# Antibody substitutions against a DUF2218 domain-containing protein

The target is a DUF2218 domain-containing protein from Alphaproteobacteria: MAKTIAVVPTESGWKYVQQLCKHWAHKLEVDLGDQKGVVKFAEATAVMTSDAKALTVEIEASSADVLERMKAVVSSHLDRFAFREAPLPFEWKAA

The starting antibody Fv, with heavy chain (HC) and light chain (LC) each numbered sequentially: VH: QITLKESGPTLVKPTQTLTLTCTFSGFSSSTGYYIDSWIRQPPGKALEWLASIFQNGYKEYNPSLKSRLTVTKDTSKNQVVLTMTNMDPVDTATYYCARVVGHKFAYWGQGTLVTVSS VL: DIQMTQSPSSLSTSVGDRVTITCRASQDINNYLAWYQQKPGKAPKLLIYDATTLQSGVASRFSGSGSGTDFTFTISSLQPEDVATYFCQQSDDDEFTFGQGTKLEIK

All structures and effects on binding described here are computed predictions, not measurements.

## HC Tyr58Asn

Does HC Tyr58Asn, in CDR-H2, raise predicted binding? It doesn't; it lowers it.

The substitution trades an aromatic ring for a small amide. Neither version can be placed reliably on the target, so no contacts explain the drop. The starting sequence remains the working design.

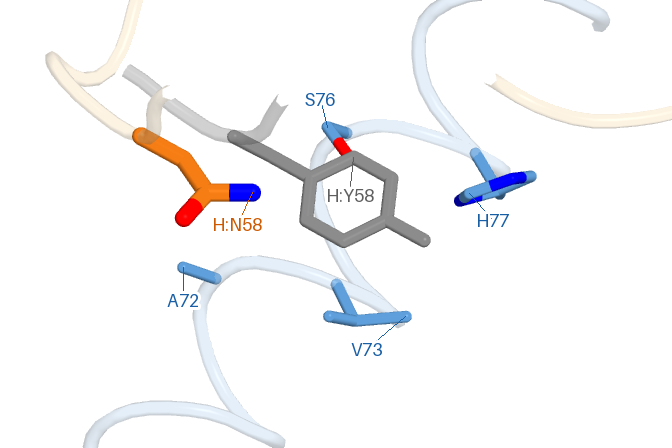
HC Tyr58Asn, with the old side chain in gray, the new one in orange, and target Ala72, Val73, Ser76 and His77 in blue. In every panel, a dashed line is a polar contact in that particular model; the description keeps to bonds found in a majority of the models.

## LC Asp92Leu

How does LC Asp92Leu, in CDR-L3, look for binding? Promising: predicted binding improves.

With aspartate, the antibody's position on the target is uncertain. With leucine, a clear arrangement emerges: the side chain rests against target Lys22, and the backbone hydrogen-bonds to target His23. A nearby lysine might seem to call for an acid, but its long hydrocarbon stem also offers a nonpolar surface, which may suit leucine. The substitution joins the working design.

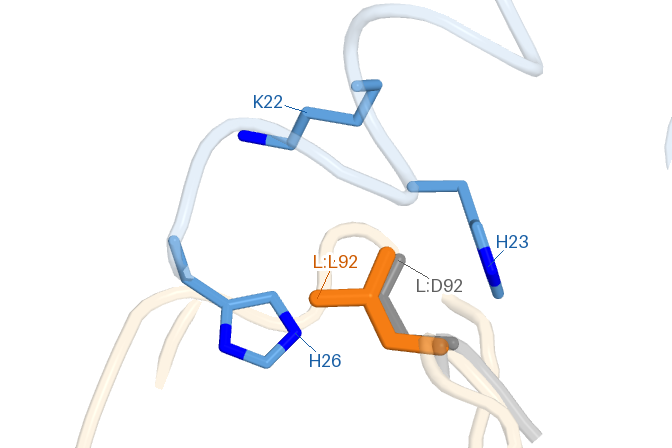
LC Asp92Leu beside target Lys22, His23 and His26.

## HC Ile35Trp

Is HC Ile35Trp, in CDR-H1, likely to hurt the interaction? Yes, it is predicted to weaken it.

Isoleucine lies against target Arg80, whereas the tryptophan variant has no dependable placement. The double ring may be too bulky for this spot. The working design keeps isoleucine.

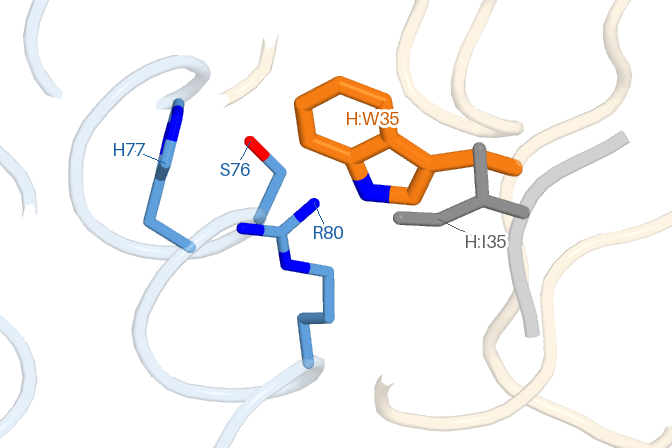
HC Ile35Trp with target Ser76, His77 and Arg80.

## LC Ser91Gln

Does LC Ser91Gln, in CDR-L3, strengthen binding? It doesn't; predicted binding is flat.

Both residues hydrogen-bond to target Arg80 through the backbone, which probably explains why the side chain matters little. Elsewhere, HC His103 loses contact with target Phe81, without evident net cost. Serine stays.

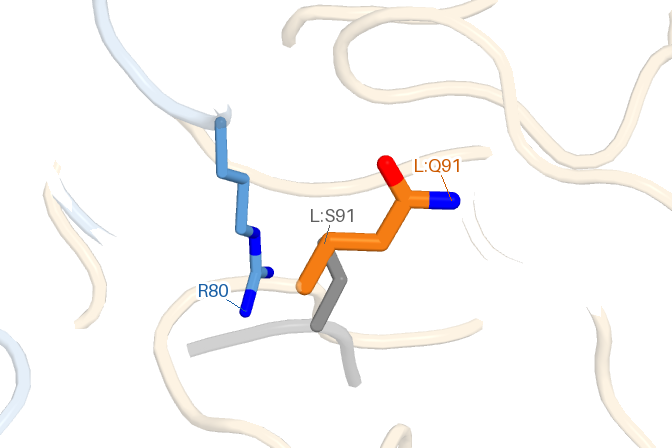
LC Ser91Gln next to target Arg80.

## HC Lys104Arg

What is the outlook for HC Lys104Arg, in CDR-H3? Unremarkable, with computed binding about the same.

Lysine has no consistent contact with the target, and arginine only grazes target Phe83. Exchanging one positive side chain for another at the interface's edge seems to offer little, and lysine is retained.

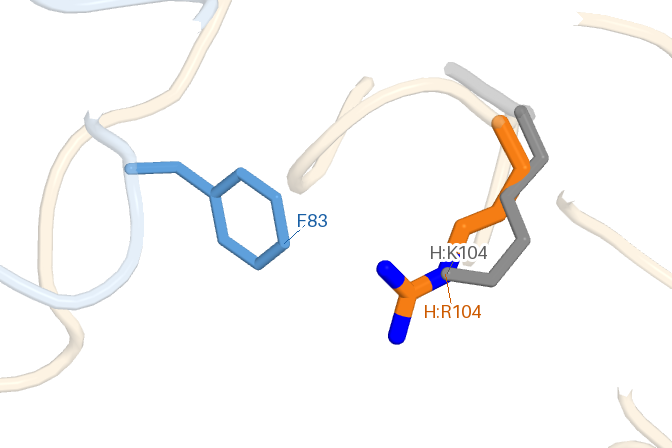
HC Lys104Arg near target Phe83.

## HC Ile35Leu

Would HC Ile35Leu be expected to harm the interaction? Yes, the prediction is weaker binding.

Isoleucine's packing against target Arg80 dwindles to a glancing touch with leucine. The two are equal in size and differ in branching, so this trial and the tryptophan trial together suggest that the position needs a particular shape. Isoleucine again stays.

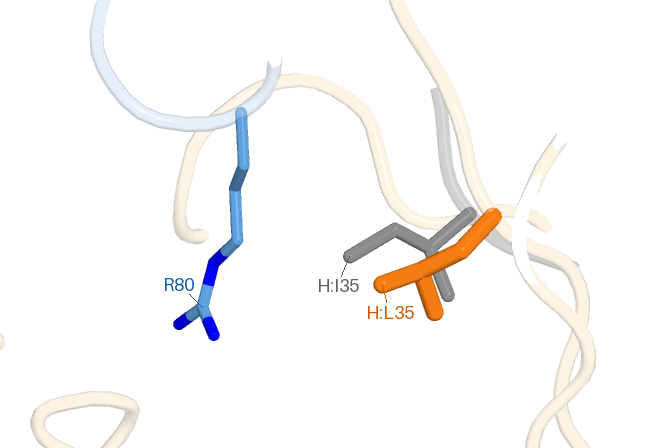
HC Ile35Leu alongside target Arg80.

## LC Asp94Trp

Does LC Asp94Trp, in CDR-L3, raise binding? It doesn't; it lowers predicted binding sharply.

Aspartate sits against target His23 and His77, hydrogen-bonds to the latter, and forms a salt bridge with target Arg80. With tryptophan, the complex is no longer modelled with confidence. A large neutral ring cannot replace the charge pairing and probably crowds this polar site. The substitution is dropped.

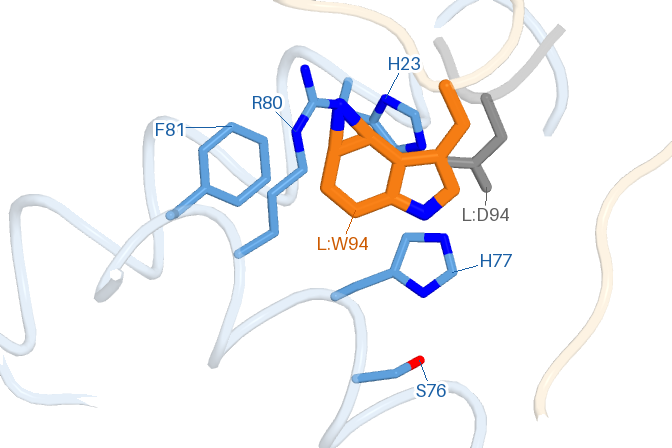
LC Asp94Trp among target His23, Ser76, His77, Arg80 and Phe81.

## HC Phe54Tyr

How does binding fare with HC Phe54Tyr, in CDR-H2? Well: it is predicted to improve.

Phenylalanine contacts target Ser76 and His77. Tyrosine keeps the first contact and exchanges the second for packing and a hydrogen bond with target Arg80. The added hydroxyl plausibly accounts for the gain, giving the arginine a polar partner while preserving the ring. The working design now carries HC Tyr54 as well as LC Leu92.

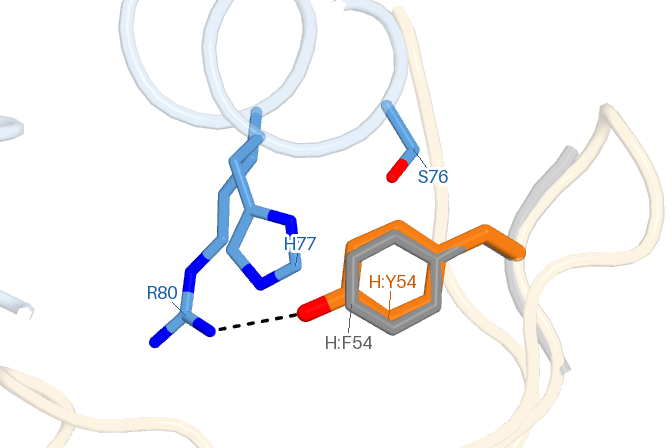
HC Phe54Tyr with target Ser76, His77 and Arg80.

## HC His103Phe

Is HC His103Phe, in CDR-H3, likely to damage the interaction? Yes, and the predicted loss is large.

Histidine nestles against target Phe81 and Phe83. Phenylalanine touches both and also reaches target Arg80. However, HC Tyr54 loses its hydrogen bond and packing with that arginine, and HC Tyr33 loses contact with target Phe83. The larger, nonpolar ring looks like a natural match for aromatic neighbors, yet it appears to disturb the surrounding contacts. Histidine is kept.

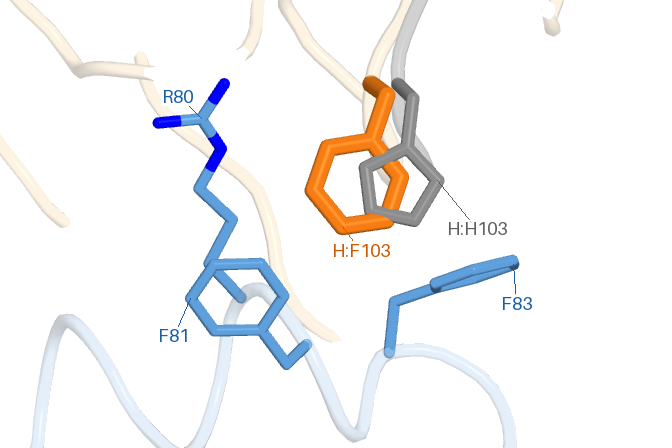
HC His103Phe beside target Arg80, Phe81 and Phe83.

## HC Asn56Ile

Does HC Asn56Ile, in CDR-H2, improve binding? It doesn't; computed binding falls steeply.

Asparagine hydrogen-bonds to target Ser75 and the backbone of target Ala72, while resting on target Ser76. The isoleucine variant cannot be positioned reliably. Its side chain forms no hydrogen bonds, so the loss of these polar anchors is the likely cause. Asparagine remains.

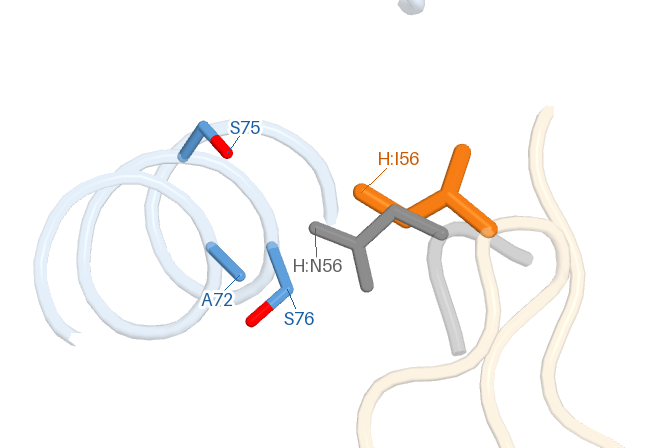
HC Asn56Ile overlaid on the working design's pose, with target Ala72, Ser75 and Ser76.

## LC Tyr32Asp

How does LC Tyr32Asp, in CDR-L1, look for binding? Poor; modelled binding deteriorates.

Tyrosine hydrogen-bonds to target Gln19 and leans on target Phe81, while aspartate makes no lasting target contact. It is probably too short to reach the glutamine, and it has no ring to offer the phenylalanine. The working design keeps tyrosine.

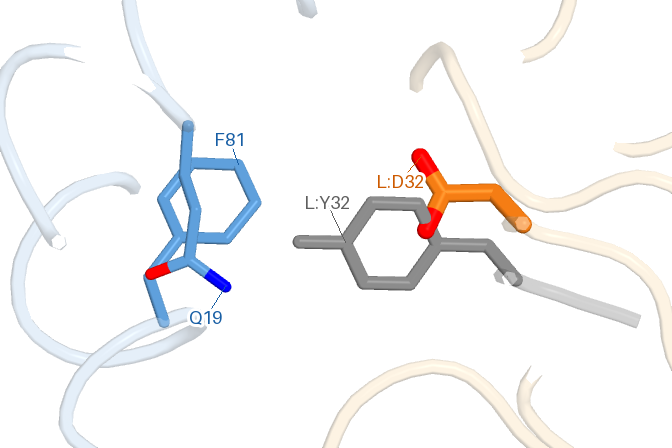
LC Tyr32Asp with target Gln19 and Phe81.

## HC Val100Pro

Should HC Val100Pro, in CDR-H3, hurt the interaction? No, it is expected to stay about the same.

Neither residue engages the target consistently. Elsewhere, HC Tyr33 gains contact with target Arg80, and LC Asp94 loses a hydrogen bond to target His23. These indirect shifts may offset each other. Proline is not carried forward.

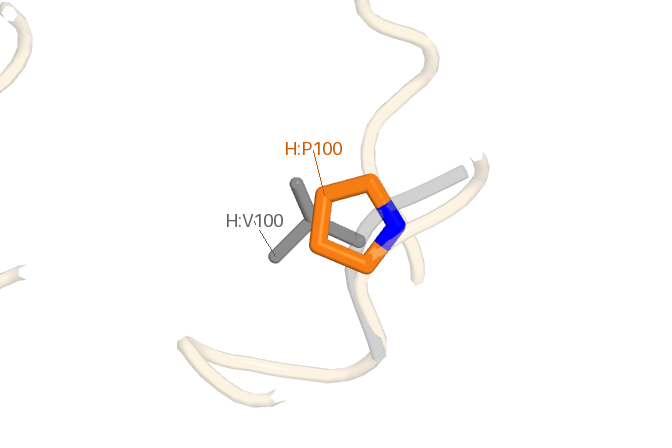
HC Val100Pro, with no target residue close enough to be drawn.

## HC Tyr33His

Does HC Tyr33His, in CDR-H1, increase binding? It doesn't; the prediction is essentially level.

Tyrosine lies against target Asp79, Phe83 and Ala86, and shares a backbone-to-backbone hydrogen bond with that phenylalanine. Histidine instead contacts target Asp79 and Arg80 and hydrogen-bonds to the backbone of target Ser76, which HC Tyr58 stops touching. The smaller ring seems to trade one set of contacts for another of similar worth. Tyrosine stays.

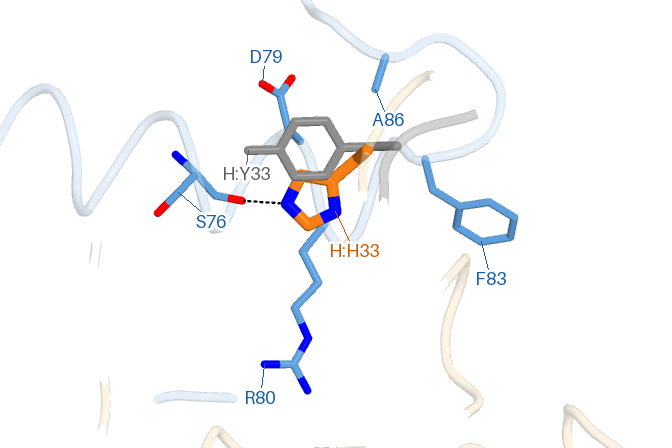
HC Tyr33His among target Ser76, Asp79, Arg80, Phe83 and Ala86.

## HC Tyr58His

What are the prospects for HC Tyr58His, in CDR-H2? Promising: computed binding strengthens.

Tyrosine touches target Val73, Ser76 and His77, and histidine keeps only the valine contact. Elsewhere, though, HC Tyr33 gains packing with target Arg80, as does LC Asn30 with target Lys22. A compact ring may let both chains settle more favorably. Smallness alone is a doubtful explanation, since asparagine does worse here, albeit in the starting design. Histidine enters the working design.

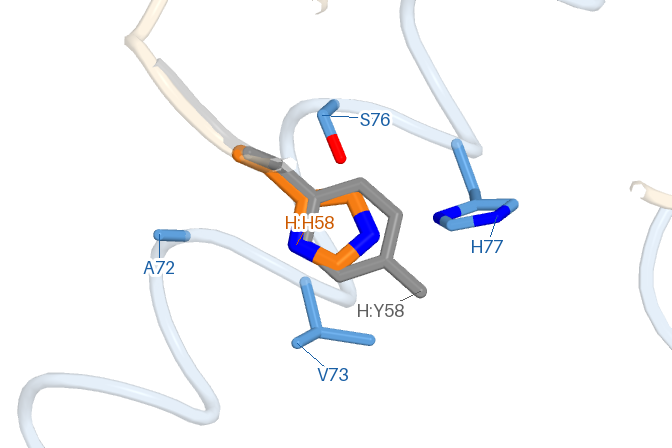
HC Tyr58His with target Ala72, Val73, Ser76 and His77.

## LC Asp93Gln

Is LC Asp93Gln, in CDR-L3, likely to weaken the interaction? No, it is predicted to remain much the same.

Both residues pack against and hydrogen-bond to target His26, and both bond to target Arg80 through their backbone. The negative charge therefore seems dispensable. LC Gln27 loses its contact with target His26, with little apparent effect. Aspartate is retained.

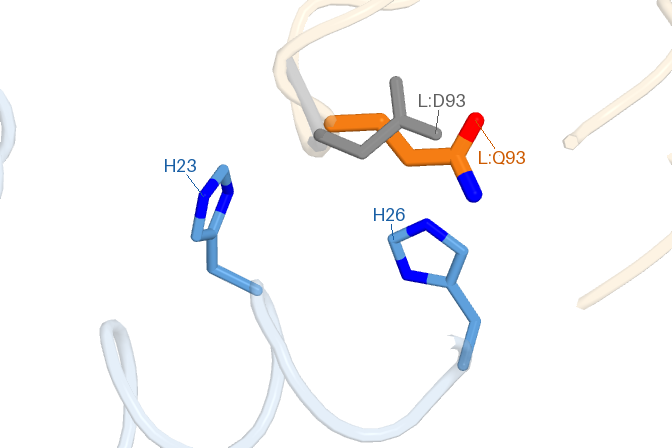
LC Asp93Gln near target His23 and His26.

## The final design

The best design combines LC Asp92Leu, HC Phe54Tyr and HC Tyr58His. It has a confidently modelled interface and is predicted to bind far better than the starting antibody.

Its sequence: VH: QITLKESGPTLVKPTQTLTLTCTFSGFSSSTGYYIDSWIRQPPGKALEWLASIYQNGHKEYNPSLKSRLTVTKDTSKNQVVLTMTNMDPVDTATYYCARVVGHKFAYWGQGTLVTVSS VL: DIQMTQSPSSLSTSVGDRVTITCRASQDINNYLAWYQQKPGKAPKLLIYDATTLQSGVASRFSGSGSGTDFTFTISSLQPEDVATYFCQQSLDDEFTFGQGTKLEIK

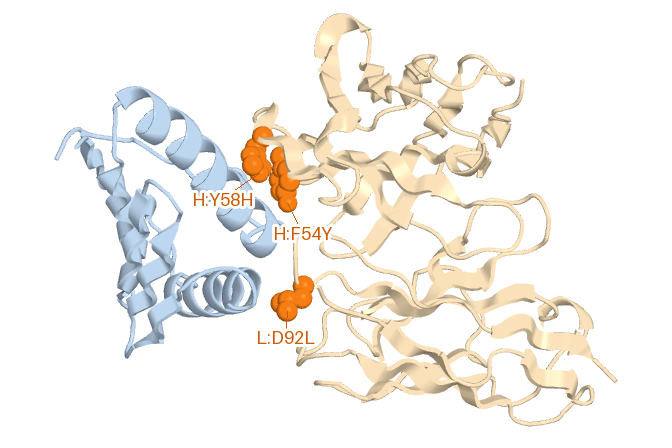
The whole final complex, with the target in pale blue, the antibody in pale orange, and the substituted side chains as orange spheres.

## What this target wants from a binder

The modelled interface centers on target Arg80. Around it, the predictions favor an acid at LC 94 for the salt bridge, a hydroxyl-bearing ring at HC 54, and isoleucine's branching at HC 35. HC Tyr33, LC Phe96 and the backbones of LC Ser91 and Asp93 complete its surroundings.

Farther out, they favor a hydrogen-bonding amide at HC 56, histidine at HC 58 by target Val73, and histidine at HC 103 by target Phe81 and Phe83. On the light chain, they favor nonpolar leucine at LC 92 against target Lys22 and His23, and tyrosine at LC 32 to span target Gln19 and Phe81. LC Asp28 and Glu95 form salt bridges with target Lys22 and Lys27, respectively, though no trial tests them.

The substitutions tried at HC 33, 100 and 104 and LC 91 and 93 make little predicted difference. The predictions disfavor reshaping HC Ile35, shortening LC Tyr32 to an acid and, at least in the starting design, asparagine at HC 58. Above all, they argue against replacing the polar side chains of LC Asp94, HC Asn56 and HC His103 with hydrophobic ones.